How does a protein grip a surface where greasy side chains, aromatic rings and charges lie side by side? The nonpolar parts favor being covered, but any polar group buried with them needs a partner to replace the water it loses. That is the problem at this site on an HD domain-containing protein from Rhabditomorpha, formed by helices and an adjoining loop.

The target sequence is: MLQAIQEIASLVPVTVSGNQWVELWREYEAQKTLEAKVVKHLDKFDMIAQAYEYERKYGIDLSQFFESTKTVFTMAPFVTWDAELRKQRDEWLKRNRSVDE

The starting binder, a nanobody, is: QVQLQESGGGLVQAGGSLRLSCAASGTIYIILASGWYRQAPGKEREFVATINSGGRTRYADSVKGRFTISRDNAKNTVYLQMNSLKPEDTAVYYCAVIAIKEPGSTRLYDYWGQGTQVTVSS

Structure prediction before any mutation:
């Protein structure tokens, strides 16, 4: 990883104009914003995975938590991962819980 | 540090009633769900009842219609009202909660009490 960063840095021309420096800075800031969003999504996905594991392990009902978190994922691939986790949970509930709501 | 303390156990004759309490103390931001579990000698711990943050309840088939789980959010306390007790209900009863400790945290914690003995004589 460090070698790749060093190779990229060596490709920056010394005569880059002010407009080109602004574009590089904007690209840098967009990458930092994207990385922060990815970290937030990873943390939240880990949280719902923990919740599902507790449901399976202890037989507790975290339906309210799953409903309150269903819109927190807004980027790929997390939208897909969230949908797949919830699909697995729905199937698990059908097999392991009576429908007596 | 979070601690759960069960109380209200004891000896009761078949057909009688007991009310168990489980009080949570320490730093907890949100309790997502609470539950009661029991373990008779020589048996595995089994699910009894659960209540979630929205008030939805679930019960083991063996206790439906006899036991009622409820909570008092102001006191961070969950209750198990046990009616029409049978000798088969004899066990150590444990409470558990799933909680978030701090605002903004994505870490879930499970906390368990030490248990309270319920003995139902015939």
């Amino acid at each position: 990883m460090l070698q790749a960063i060093q190779e990229i840095a060596s490709l920056v021309p010394v005569t880059v104009s002010g407009n080109q420096w602004v574009e590089l800075w904007r690209e840098y800031e967009a990458q930092k914003t994207l990385e922060a969003k990815v970290v937030k999504h990873l943390d939240k996905f880990d949280m719902i995975a923990q919740a599902y594991e507790y449901e399976r392990k202890y037989g507790i009902d975290l339906s309210q938590f799953f409903e309150s978190t269903k819109t927190v994922f807004t980027m790929a691939p997390f939208v897909t991962w969230d949908a797949e986790l919830r699909k697995q949970r729905d199937e698990w509930l059908k097999r392991n819980r009576s429908v007596d709501e | 540090q979070v601690q759960l303390q069960e109380s209200g156990g004891g000896l009761v004759q078949a057909g009688g009633s007991l009310r168990l309490s489980c009080a949570a103390s320490g730093t907890i931001y949100i309790i997502l769900a609470s539950g009661w579990y029991r373990q008779a000698p020589g048996k595995e711990r089994e699910f009894v009842a659960t209540i979630n943050s929205g008030g939805r309840t679930r019960y083991a088939d063996s206790v439906k219609g006899r036991f009622t789980i409820s909570r008092d959010n102001a006191k961070n306390t969950v209750y198990l009202q046990m009616n029409s007790l049978k000798p088969e209900d004899t066990a150590v009863y444990y409470c558990a909660v799933i909680a978030i400790k701090e605002p903004g945290s994505t870490r879930l914690y499970d906390y368990w009490g030490q248990g309270t003995q319920v003995t139902v004589s015939s």

All structures and binding outcomes here are computed by a model, and none has been measured. Residues are numbered sequentially along each chain, without an antibody numbering scheme. Each variant is built on the running best and compared with it.

Is the D110A variant worth pursuing for binding? Not on this prediction, which is about unchanged. In the binder's CDR3, D110 hydrogen-bonds to the target's Y54 and Y58 and lies against both rings. Alanine keeps only the packing on Y54, so those hydrogen bonds appear dispensable. The starting design stays.

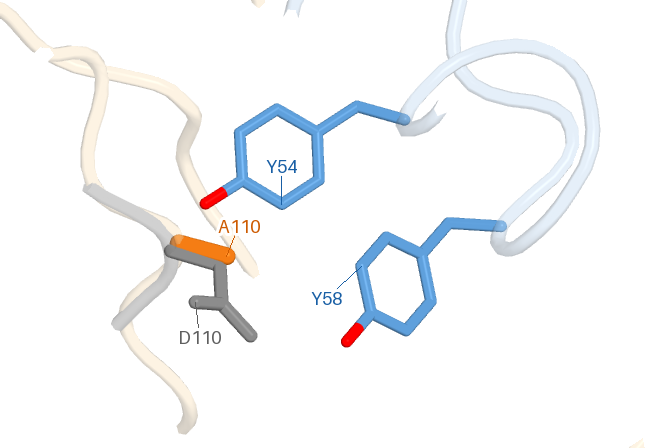
D110A beside target Y54 and Y58, with the old side chain gray, the new one orange and the target's residues blue. The close-ups each come from a single predicted structure, whose polar contacts are dashed; the description keeps to bonds found in a majority of the models.

Does R56K+L108V help or harm binding? It harms it, in the prediction. R56 in CDR2 forms a salt bridge with target D61, while L108 in CDR3 nestles among target M47, Q50, A51 and Y54. The variant has no reliable modelled placement. The shorter valine may fill leucine's space poorly, but this pair cannot separate the two effects.

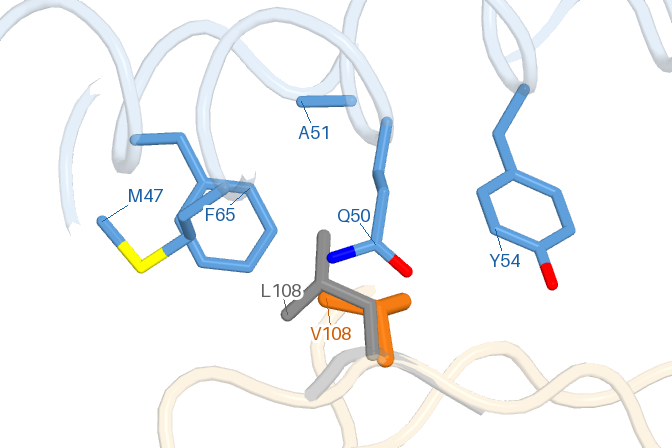
L108V with target M47, Q50, A51, Y54 and F65.

Is the T106A variant predicted to bind more strongly? Yes, it appears to. This CDR3 threonine rests on target D43 and M47, and its backbone hydrogen-bonds to Q50. Alanine keeps the D43 contact and that bond, while binder T50 gains a hydrogen bond to the backbone of target D61. Perhaps the smaller side chain lets the binder settle better. T106A is carried forward.

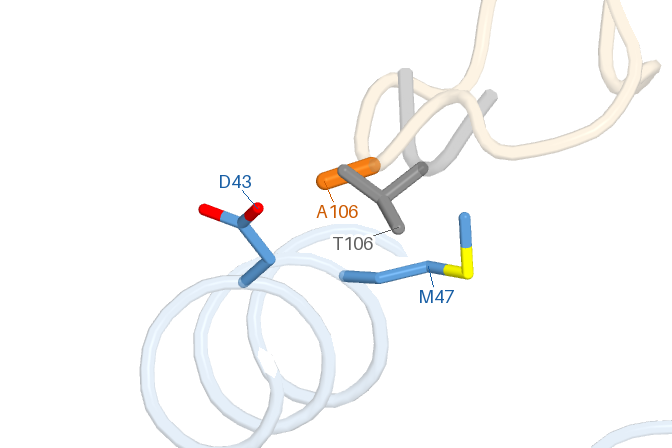
T106A near target D43 and M47.

Could I100R+D110Y give the binder a tighter hold? No, the predicted hold is far looser, with no dependable pose. In CDR3, I100 lies against target M47 and D110 meets the target's tyrosines. A charge beside methionine could be costly, as could an extra ring crowding Y54 and Y58, but neither is tested alone.

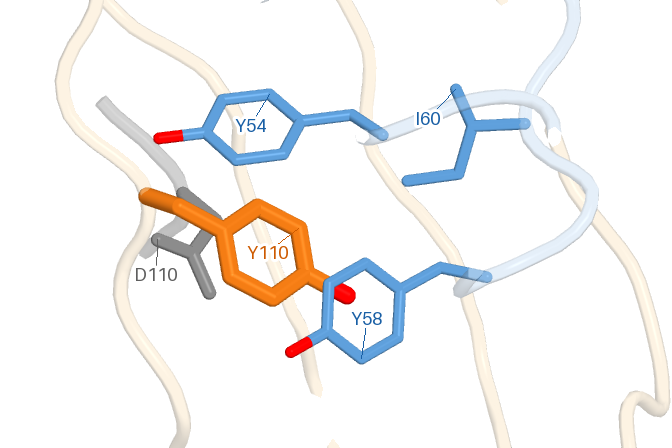
D110Y with target Y54, Y58 and I60.

Does the S53T+D110G variant enhance binding? No, it greatly reduces predicted binding, and the model cannot place it with confidence. S53 in CDR2 only grazes target Q64. Since alanine is tolerated at binder position 110, lost side-chain hydrogen bonds are an unlikely explanation. Glycine may loosen CDR3, or threonine may fit badly.

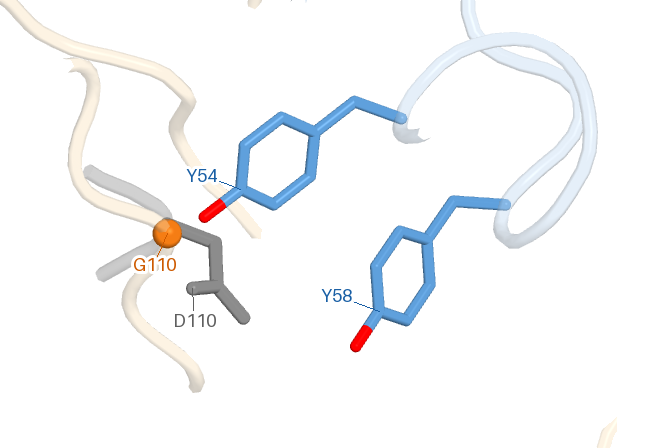
D110G beside target Y54 and Y58.

Should I30R+S34D be considered a downgrade from the running best? No, it is a predicted upgrade. Both positions are in CDR1: residue 30 has no lasting target contact before or after, and residue 34 just brushes target I60 either way. The contacts do not explain the gain. Both substitutions are carried forward.

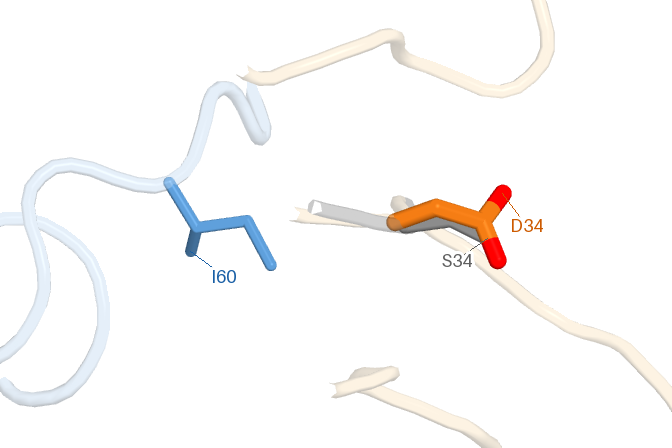
S34D near target I60.

Is D34N worth pursuing? Not for binding, which is computed to be about the same. Asparagine removes the charge at this CDR1 position and skims target I60 as aspartate does, so the charge seems unnecessary. The running best keeps D34.

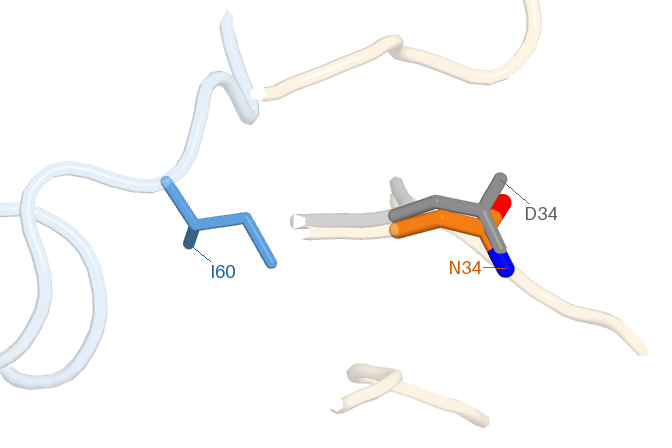
D34N near target I60.

Does G54P help or harm? Neither, really, according to the model. Proline turns a glancing CDR2 contact with target Q64 into packing, and binder L32, N52 and S53 gain hydrogen bonds to Q64. However, contacts with target M47, L62 and S63 are lost, which may cancel the benefit. Glycine stays.

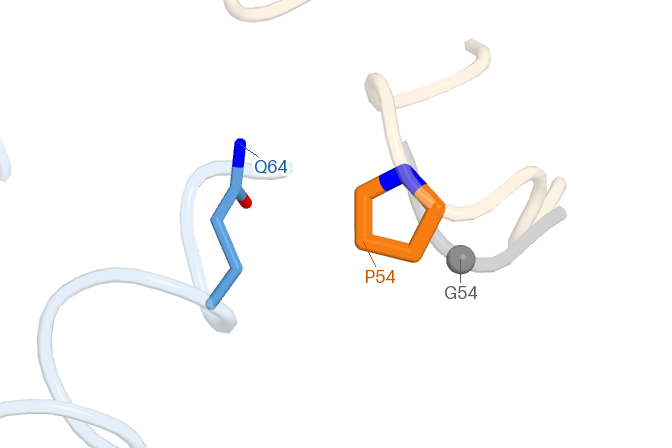
G54P beside target Q64.

Is the L108R variant expected to bind more strongly? No, it appears to bind far more weakly and has no trustworthy pose. Leucine at this CDR3 position covers target M47, Q50, A51 and Y54. A long, charged arginine probably suits that largely nonpolar patch poorly.

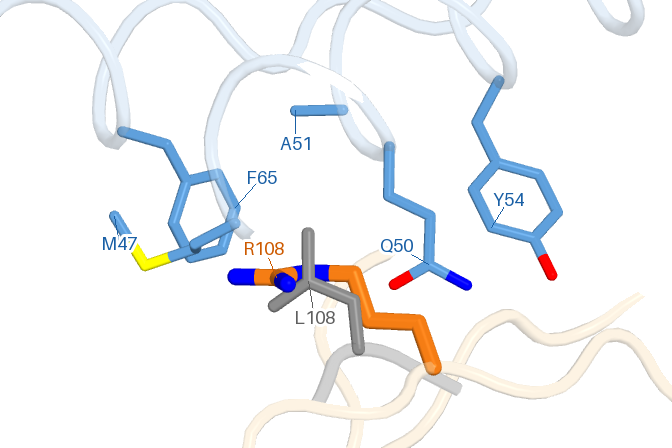
L108R among target M47, Q50, A51, Y54 and F65.

Could G35W+L108S tighten the hold? No, the modelled hold is much looser. Tryptophan in CDR1 reaches target Y58 and I60, where glycine hardly touches I60. Serine in CDR3 hydrogen-bonds to target Q50 but gives up all of leucine's packing, and binder T50 loses its bond to target D61. Either substitution could be responsible, and the new contacts evidently do not compensate.

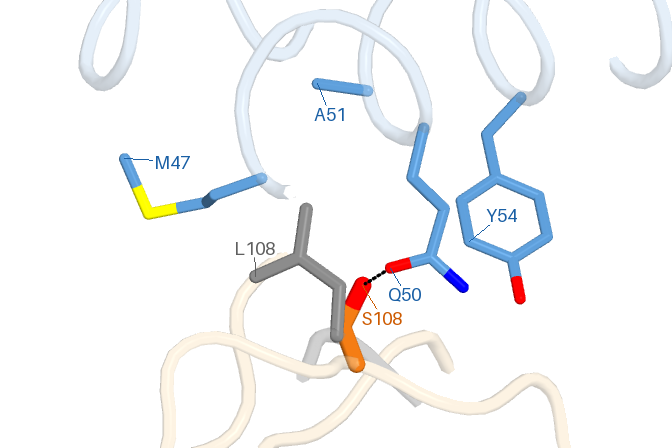
L108S with target M47, Q50, A51 and Y54.

Does T50V enhance binding? No, it sharply reduces predicted binding. T50 in CDR2 packs against target I60 and D61 and hydrogen-bonds to the D61 backbone. Valine has nearly the same shape, with a methyl replacing the hydroxyl. It retains only the I60 contact, the binder shifts, and binder N52 also lets go of D61. The hydroxyl seems to anchor this region.

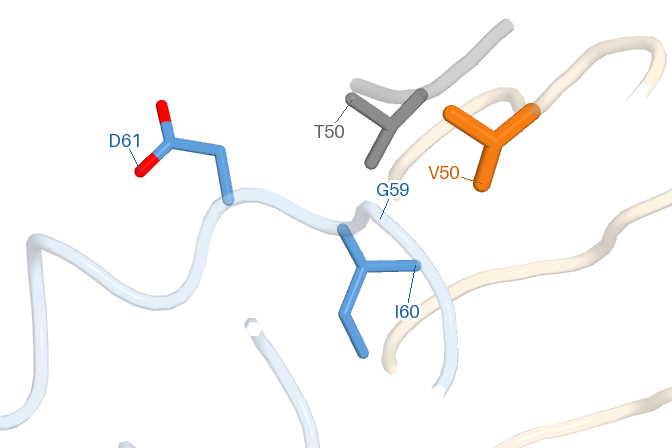
T50V against target G59, I60 and D61.

Would P103R count as a downgrade from the running best? No, the model makes it an upgrade. Neither proline nor arginine at this CDR3 position touches the target consistently, though binder I98 regains a contact with target Y58. Replacing a rigid proline might let the loop adjust, but the contacts leave the cause uncertain. P103R is carried forward.

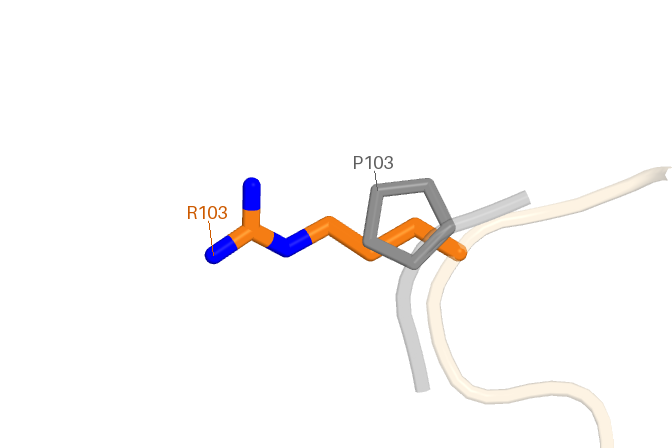
P103R, with no target residue close enough to be drawn.

Is L108N worth pursuing for binding? No, it is predicted to bind far worse, with no convincing placement. Asparagine is close to leucine in size, but offers a polar amide where this CDR3 residue packs against target Q50, A51 and Y54. Together with the valine, arginine and serine variants, this suggests a need for both nonpolar character and leucine's reach.

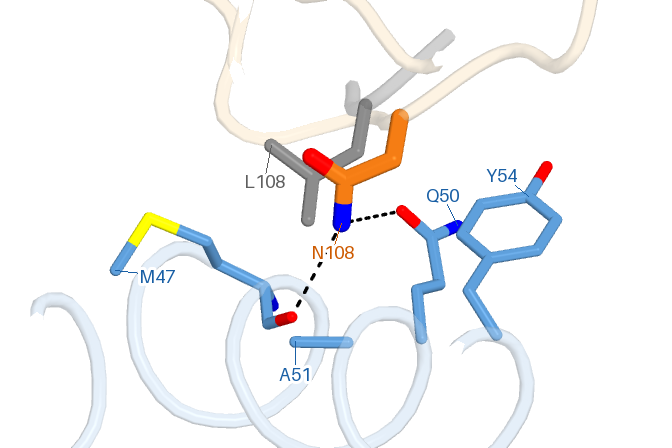
L108N among target M47, Q50, A51 and Y54.

Does T50I help or harm? It harms predicted binding. Isoleucine lacks the hydroxyl that ties this CDR2 position to the target's D61 backbone, and it only grazes target Y58 and I60. The binder moves, and its framework residue Y37 loses a hydrogen bond to the Y58 backbone. As with valine, a nonpolar side chain seems a poor substitute.

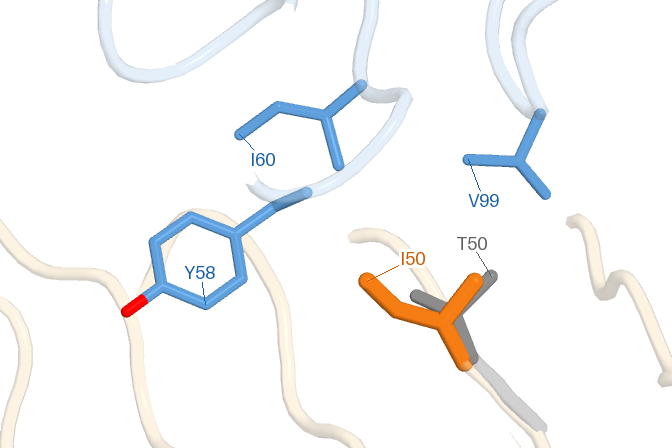
T50I with target Y58, I60 and V99, the old binder laid onto the new pose.

Is the R56L variant predicted to bind more strongly? No, it appears comparable. Leucine gives up the CDR2 salt bridge to target D61 and makes only faint contact with D61 and S63. The bridge therefore seems optional, which makes L108V the likelier cause of the R56K+L108V loss. R56 stays.

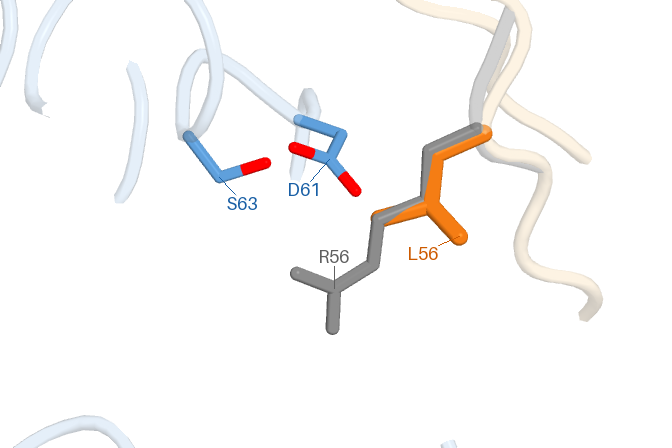
R56L near target D61 and S63.

Could A33L give a tighter hold? No, a far looser one is predicted. Both side chains at this CDR1 position touch target I60, but with leucine the binder shifts. Its L32 leaves target L62 and F65, and its Y37 loses the bond to target Y58. New salt bridges to target D46 and K57 do not rescue it. There is probably room here only for something small.

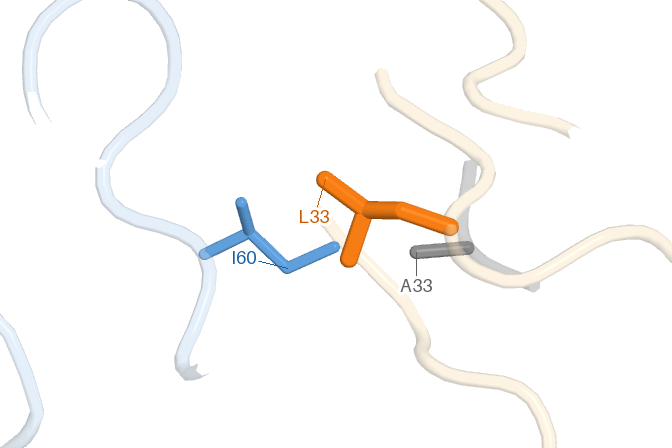
A33L against target I60, the old binder laid onto the new pose.

Does L32Y+Y59P enhance binding? No, computed binding falls steeply. L32 in CDR1 lies on target L62 and F65, whereas tyrosine keeps only F65. Proline in CDR2 loses a marginal contact with target E101, and binder T50 parts from target D61. The bulkier ring or a proline-constrained backbone could be the cause.

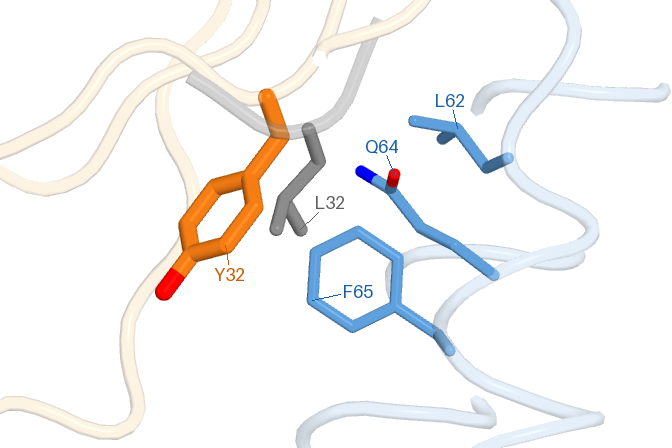
L32Y with target L62, Q64 and F65.

The best design overall carries I30R+S34D+P103R+T106A. It is predicted to bind far better than the start, with a confidently modelled interface.

Its sequence is: QVQLQESGGGLVQAGGSLRLSCAASGTIYRILADGWYRQAPGKEREFVATINSGGRTRYADSVKGRFTISRDNAKNTVYLQMNSLKPEDTAVYYCAVIAIKERGSARLYDYWGQGTQVTVSS

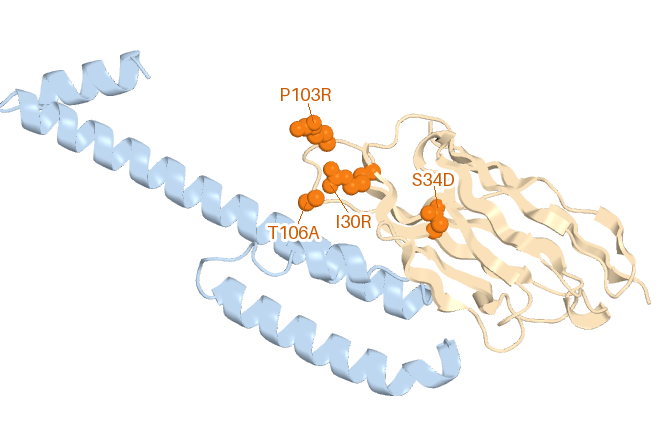
The final complex, with the target pale blue, the binder pale orange and the side chains that differ from the start as orange spheres.

What, then, does this target want? The predictions favor leucine at binder position 108, against target Q50, A51 and Y54, and threonine at 50, with its hydroxyl reaching the target's D61 backbone. They favor alanine at 33 beside target I60, and at 106 beside target D43 and M47. Binder L32, I98 and I100 supply further nonpolar packing, and framework Y37 and W112 meet target Y58, though none of these is varied alone. Arginine at 103 and the I30R+S34D pair are also favored, for reasons that remain unclear.

The side-chain bonds of binder R56 and D110 each appear expendable. The predictions argue against polar or charged residues at 108, nonpolar replacements at 50 and added bulk at 33. Extra contacts seem to be worth little here when they disturb the fit around the target's G59 to L62 loop.